# Substitutions in a nanobody against a histidine kinase

The binder covered a surface of a HAMP domain-containing sensor histidine kinase from Bacillota, where a helix lay beside a strand and its adjoining loops. Hydrophobic side chains ran through this patch, with polar and charged ones around them.

Target sequence: RIADTILNALSSIHLKAEEKNISIELDIDEKLEIYHDKKWTTEAFFNIIENAVKYTDKGGHINISMAKMDFFTRITISDNGKGINENEINYIFKRFYRSPEVNAIEGVGIGLYLVREIINKQGGYIKVESQRDIGTKFNIYLKN

Starting nanobody (VHH): EVQLVESGGGLVQAGGSLRLSCVASGIKKKRYLMAWYRQPPGNERDWVATIYKDRTVTADSVKGRFTVSRDNAKNTLYLQMNSLEPEDTATYYCWDYRSSIWGQGTLVTVSS

Predicted structure:
Amino acid sequence: RIADTILNALSSIHLKAEEKNISIELDIDEKLEIYHDKKWTTEAFFNIIENAVKYTDKGGHINISMAKMDFFTRITISDNGKGINENEINYIFKRFYRSPEVNAIEGVGIGLYLVREIINKQGGYIKVESQRDIGTKFNIYLKN
Amino acid sequence: EVQLVESGGGLVQAGGSLRLSCVASGIKKKRYLMAWYRQPPGNERDWVATIYKDRTVTADSVKGRFTVSRDNAKNTLYLQMNSLEPEDTATYYCWDYRSSIWGQGTLVTVSS
């Protein structure tokens, strides 16, 4: 069940979300079963959600939703935080990349690189949509 | 205004059981995603368990001993605690992810 994988990822970061009074909404099919590596996919979702919490202001909002399609199931993780500059979008998945705006935030720049690797190795892919000062949306596609 | 009220805490001997309740009021929509946390004396809050609809995940430290359930008709979340240990002594809080609020907490003390 993919829902359990999402819940495990949430359990690892919700203390950080609470500290910033970030609301989290989950709208997924809790009964849907998708073949996936539970441990590594949990790690992938955790890294995306952790970034969402990190870059969303106090009182912000994170939404996690799901859409089943013919060959893929799309998991969408969106926030209303700072967003990613358009000129940086192509670099956020590179190994050791860190945005100049977030260099003061702890981290080594491996998280999103790892996310792409985990998803790709399972036959899926990930897309990002973001606009500065509006927020970021990560669409994760997993094979049915 | 959404409010969460925990109850059911108290003093219990090690090996005993308690059931905590969290009643939600002032809500317009069902709360599918909720959690239990606890704060041991002098320590930070620790995650205990999360529930989404009929799916639950539980911290390793209480797995097999604590069970989360709910009664949607009463807007009530439950935490059944079995085989209690002194390390389970804490104030227990429920959390609503959507409104980002805590309840006031209910104290559980487990004596040796």
């Amino acid at each position: 069940r993919i829902a359990d994988t999402i819940l495990n990822a949430l359990s690892s970061i919700h203390l950080k979300a609470e500290e910033k009074n970030i609301s989290i909404e989950l709208d997924i099919d809790e009964k849907l079963e998708i073949y996936h590596d539970k441990k590594w996919t949990t790690e992938a979702f955790f890294n995306i959600i952790e970034n969402a919490v990190k870059y969303t202001d106090k009182g912000g909002h994170i939404n996690i939703s799901m859409a089943k399609m013919d060959f893929f199931t799309r998991i969408t993780i969106s926030d209303n935080g700072k967003g990613i500059n358009e000129n940086e979008i192509n670099y956020i998945f590179k190994r050791f990349y860190r945005s100049p705006e977030v260099n003061a935030i702890e981290g080594v720049g491996i998280g999103l690189y790892l996310v792409r690797e985990i998803i790709n190795k399972q036959g899926g892919y990930i897309k990002v949509e973001s606009q500065r000062d509006i927020g970021t949306k990560f669409n994760i596609y997993l094979k049915n | 205004e959404v409010q969460l009220v925990e109850s059911g805490g108290g003093l219990v001997q090690a090996g005993g059981s308690l059931r905590l309740s969290c009643v939600a009021s002032g809500i317009k929509k069902k709360r599918y995603l909720m959690a239990w946390y606890r704060q041991p004396p002098g320590n930070e809050r620790d995650w205990v368990a999360t529930i989404y609809k009929d799916r639950t995940v539980t911290a390793d430290s209480v797995k097999g001993r604590f069970t989360v359930s709910r009664d949607n008709a009463k807007n009530t979340l439950y935490l059944q605690m079995n085989s209690l240990e002194p390390e389970d002594t804490a104030t227990y809080y429920c959390w609503d992810y959507r409104s980002s609020i805590w309840g006031q907490g209910t104290l559980v003390t487990v004596s040796s």

Numbering is sequential along each chain, not by an antibody scheme. The target's helix presented D4, L7, S11, H14, L15 and E18, its strand I24 and L26, and the following loop I28 and E30. Each variant carried substitutions in the binder and was compared with the incumbent, the best design up to then. All structures and outcomes here are model predictions, untested by experiment.

## Y52L

With Y52L in CDR2, predicted affinity was far lower. The tyrosine had rested against target L7, L26, I28 and E30 and hydrogen-bonded to the backbone of L26 and I28. The variant could not be placed reliably, suggesting that hydrophobicity alone could not replace the broad ring.

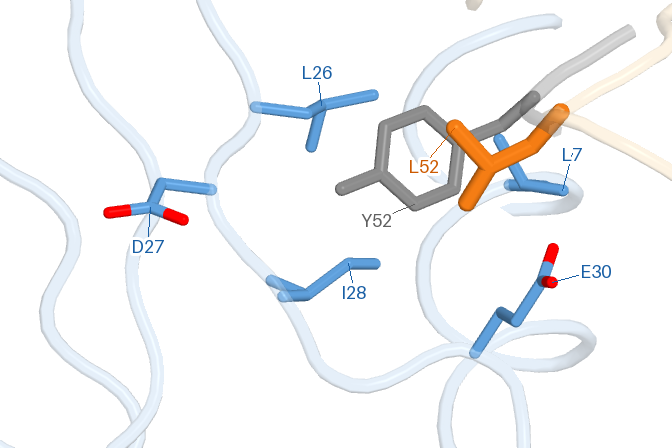
Y52L near target L7, L26, I28 and E30, with the old side chain gray, the new one orange and target residues blue. Dashes in these pictures mark polar contacts in a single prediction; the text follows the consensus of the predictions, so the two can differ.

## Y52D

Y52D was also predicted to bind far worse, and no dependable complex emerged. Aspartate probably suited the site poorly because it offered little surface to the target's leucines and brought negative charge toward target E30.

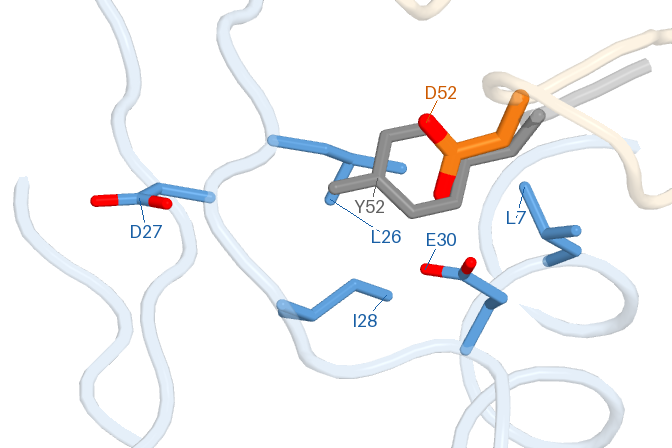
Y52D with target L7, L26, I28 and E30.

## D54K + R55E + V57Y + S100Q

D54K + R55E + V57Y + S100Q underperformed heavily in silico. Binder R55 had formed a salt bridge with target D4, and V57 had touched target L7. Charge reversal or added bulk might have disturbed this region, but the pose was uncertain and no single cause could be assigned.

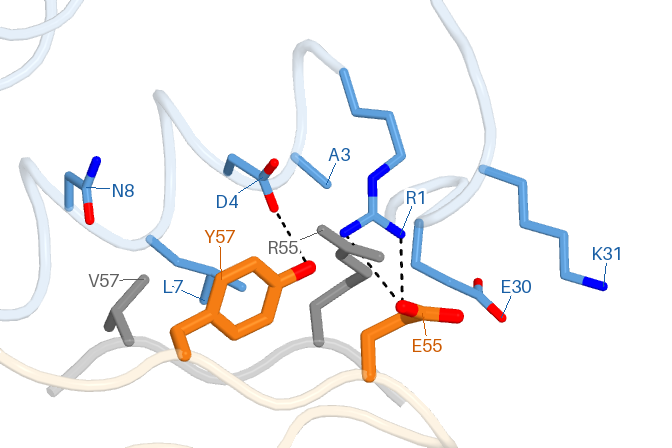
R55E and V57Y near target R1, D4, L7 and E30.

## L33T + R55L + R98Q + S100N

L33T + R55L + R98Q + S100N was computed to be strongly unfavorable. It shortened CDR1's L33, which had lain against target L26, and removed the charge that paired with target D4. Without a trustworthy pose, the cause remained open.

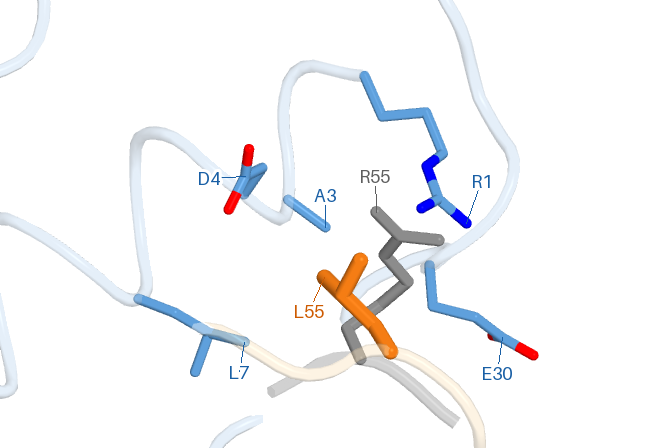
R55L near target R1, D4, L7 and E30.

## L33Y + Y52G + Y97M + S100N

Predicted affinity fell sharply with L33Y + Y52G + Y97M + S100N. Binder Y33 reached target L7, L26 and E30, and M97 met target H14, I24 and L26. However, G52 only grazed target E30, and salt bridges to target E18 and E30 disappeared. Losing the ring at 52 was a plausible cause, given the earlier single substitutions.

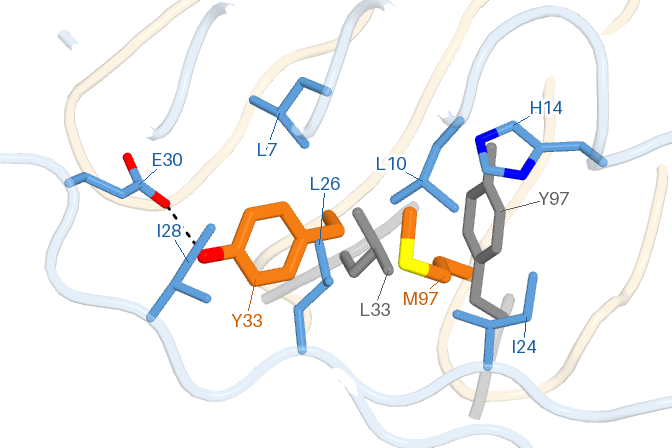
L33Y and Y97M among target L7, H14, I24, L26 and E30.

## L33Y + T58P + S100R

L33Y + T58P + S100R was predicted to bind better and became the incumbent. Binder Y33 contacted target L7 as well as L26, while P58 merely brushed target N8. In CDR3, R100 formed a salt bridge with target E18, which binder R45 relinquished, and a hydrogen bond with target N21.

Binder T50 also gained a hydrogen bond to target S11, while Y97 lost its backbone bond to target I24. Wider hydrophobic coverage and the new charge pair may both have helped, but their contributions were not separated.

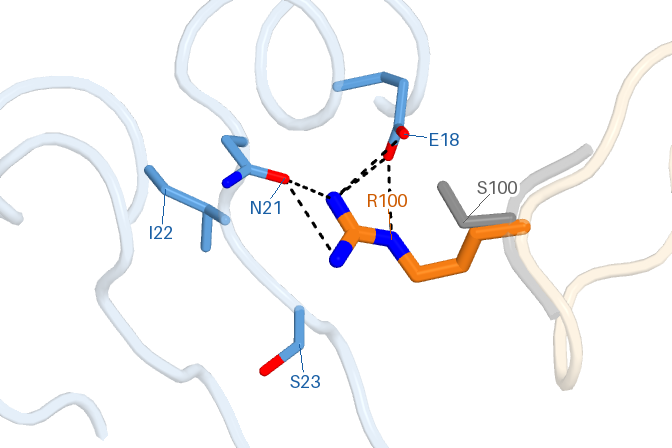
S100R with target E18, N21 and S23, the old binder laid onto the new pose.

## T50L + K53L + D54K

T50L + K53L + D54K was predicted to bind much worse. Binder L50 touched target L7 and S11 but lacked threonine's hydrogen bond, and L53 could not keep the salt bridge to target E30. Binder K54 approached the like-charged target K31. Exchanging polar pairings for greasy contact may have been costly.

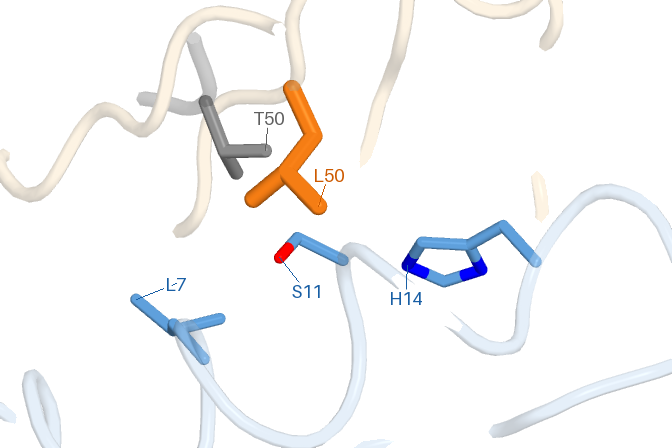
T50L beside target L7, S11 and H14.

## Y97N

Y97N outperformed the incumbent in silico and replaced it. The tyrosine had leaned on target H14, whereas asparagine hydrogen-bonded to the backbone of target I24. Binder Y33 now touched target L10 and H14 and hydrogen-bonded to the histidine. A smaller polar residue apparently suited the strand and left room for Y33, outweighing the lost contacts of binder W95 and R100 with target E18.

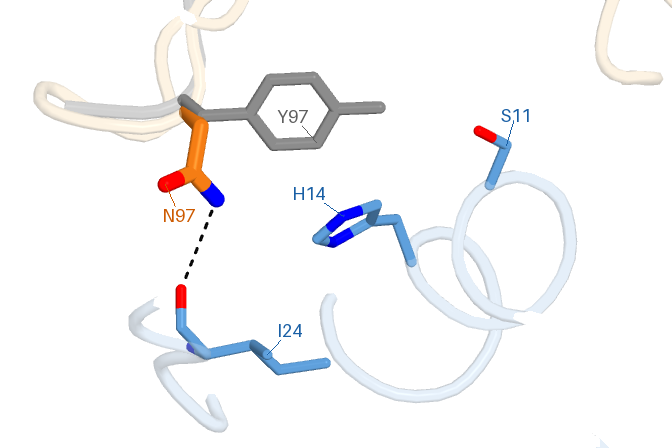
Y97N with target S11, H14 and I24.

## V57E

Predicted affinity was lower with V57E. Valine had fitted against target D4, L7 and N8. Glutamate gained a hydrogen bond to target N8 and a salt bridge to K38, but left L7 and sat near the acidic D4. The binder's T50 bond to target S11 also vanished. The new polar contacts seemingly did not repay these costs.

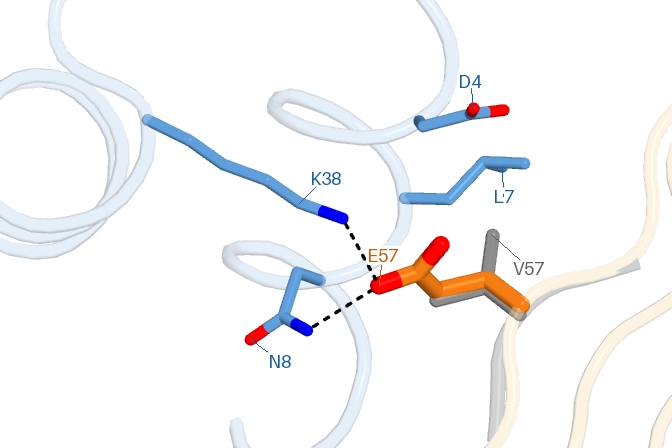
V57E among target D4, L7, N8 and K38.

## R55V

R55V left predicted affinity essentially unchanged, so the incumbent stayed. Arginine had paired with target D4 while lying near the positive R1. Valine gave up both the attraction and the repulsion and settled against target A3, D4, L7 and E30. Binder D54 gained a salt bridge to target R1. The original bridge therefore appeared dispensable.

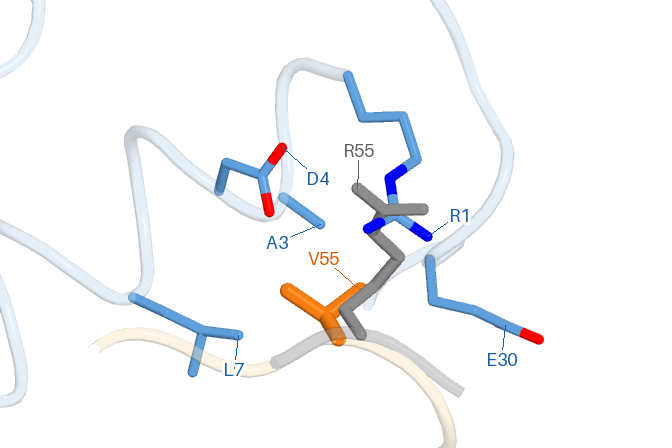
R55V with target R1, A3, D4, L7 and E30.

## Y32D + Y52V + D54E + V57L

Y32D + Y52V + D54E + V57L proved highly unfavorable in the computation and yielded no reliable pose. It again removed the ring that covered target L7, L26 and I28. That loss fitted the earlier pattern at binder position 52, though the other substitutions could have contributed.

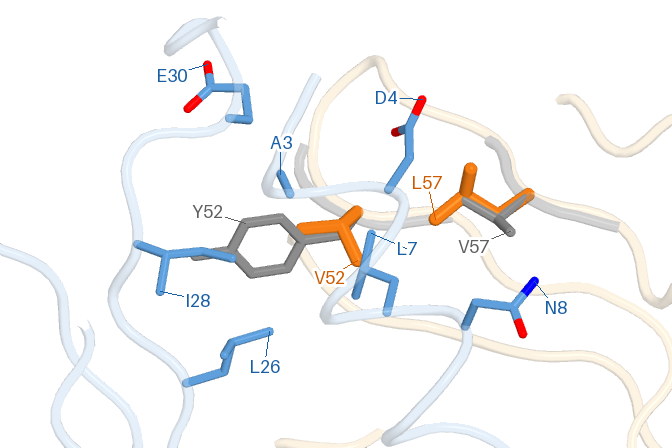
Y52V and V57L near target D4, L7, L26 and I28, the variant laid onto the earlier design's pose.

## Y33T

Y33T alone caused a large drop in predicted affinity. Tyrosine had spanned target L7, L10, H14 and L26 and hydrogen-bonded to H14; threonine scarcely reached L26. Binder Y37 picked up a bond to the histidine, but a long side chain at 33 seemed necessary to bridge helix and strand.

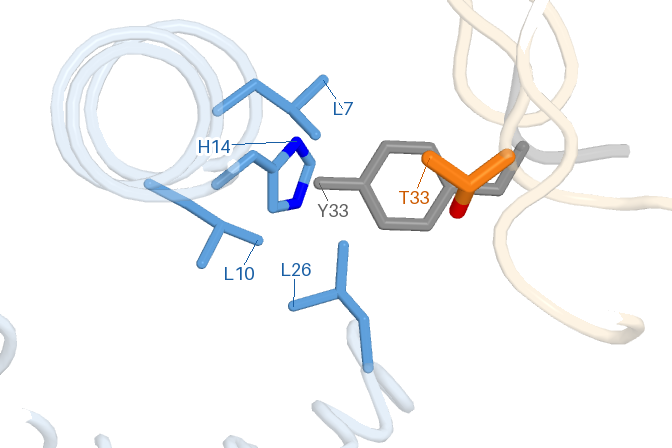
Y33T with target L7, L10, H14 and L26.

## Y33F + Y52F + N97M

Y33F + Y52F + N97M underperformed in silico. Both rings kept most of their packing, but binder F33 lost target H14, and F52 lost the bonds to the target's L26 and I28 backbone. Binder M97 touched target I24 without bonding to it. The combined loss of hydrogen bonds was a likely explanation.

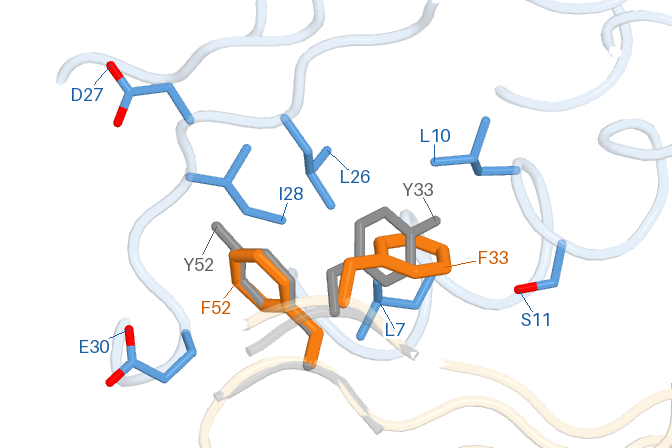
Y52F and Y33F near target L7, L10, L26 and I28.

## Y52F + K53R + D54K

Y52F + K53R + D54K was predicted to bind about as well as the incumbent, which was retained. Binder F52 preserved tyrosine's packing without its hydrogen bonds. R53 kept lysine's interactions with target I28 and E30, and K54 made no lasting contact. The ring at 52 thus seemed more important than its hydroxyl, although removing the repulsion between binder D54 and target E30 could have masked a cost.

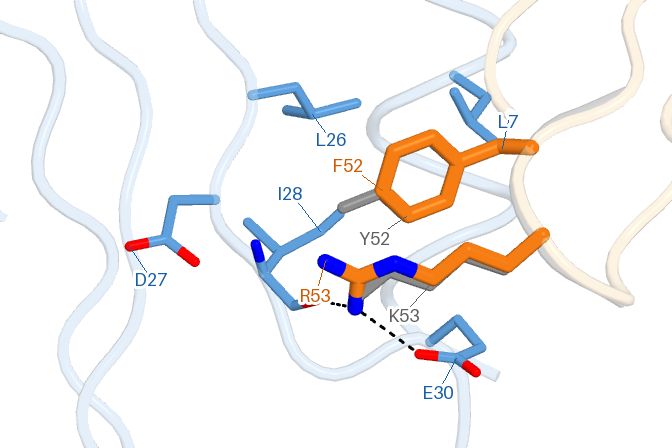
Y52F and K53R with target L7, L26, I28 and E30.

## K28T + R31G + Y32R + R55A

K28T + R31G + Y32R + R55A was computed to be unfavorable. The CDR1 positions hardly engaged the target before or after. Binder A55 lost the bridge to target D4 and made only glancing contacts, and Y33 slipped off target L7. Similar losses had been tolerated with R55V, so the contacts did not clearly explain the decline.

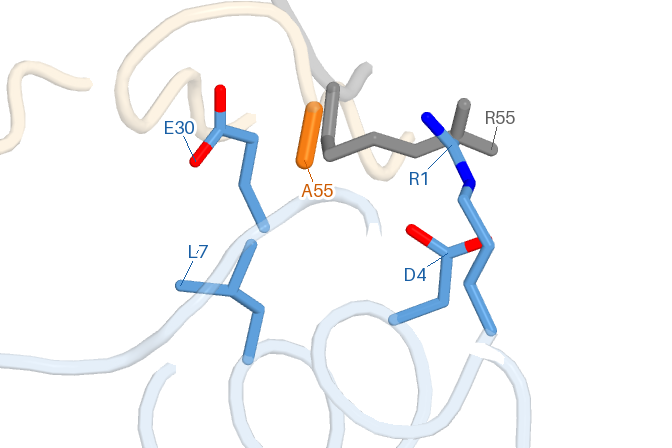
R55A near target R1, D4, L7 and E30.

## K29I + D54E + R55A + S99E

Predicted affinity was higher with K29I + D54E + R55A + S99E, which became the incumbent. Binder E54 and A55 lay against target E30, while I29 and E99, like their predecessors, had no persistent contacts. Binder W95 and R100 re-engaged target E18, and Y33 left target L7. Those shifts had also occurred in the preceding variant, which shared R55A, so neither they nor any one substitution accounted for the gain.

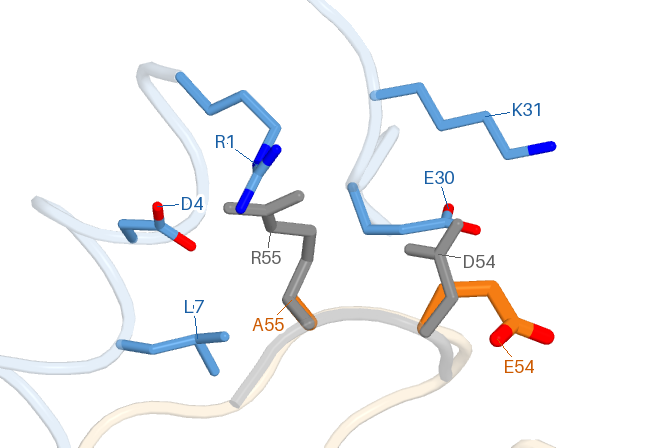
R55A and D54E near target R1, D4, E30 and K31.

## The resulting design

The best design carried L33Y + T58P + S100R, then Y97N, then K29I + D54E + R55A + S99E. It was predicted to bind far better than the starting nanobody, and its interface was modelled with confidence.

Final sequence: EVQLVESGGGLVQAGGSLRLSCVASGIKIKRYYMAWYRQPPGNERDWVATIYKEATVPADSVKGRFTVSRDNAKNTLYLQMNSLEPEDTATYYCWDNRERIWGQGTLVTVSS

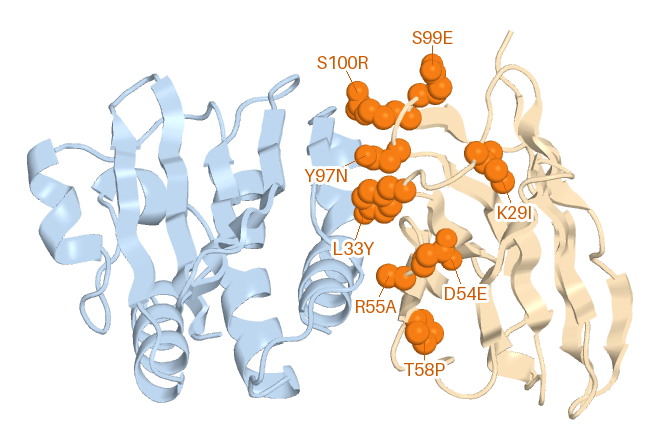
The whole final complex, target pale blue and binder pale orange, with side chains that differ from the start as orange spheres.

## What the predictions favored at this site

The predictions favored aromatic side chains at binder positions 52 and 33. Y52 covered target L7, L26 and I28, while Y33 joined target L26 to L10 and H14. Tyrosine added hydrogen bonds at both positions, though phenylalanine at 52 was tolerated in one combination.

Around these rings, the models favored asparagine at binder position 97 for the target's I24 backbone, and valine over glutamate at 57 beside target L7 and D4. Weaker evidence, from combined substitutions, supported arginine at 100 for target E18 and N21, threonine at 50 for target S11, and a basic residue at 53 near target E30. Binder position 55 could be small and uncharged.

The predictions argued against a nonaromatic residue at 52, a short one at 33, an acid at 57, and giving up several hydrogen bonds at once. An added salt bridge was no guarantee of higher predicted affinity.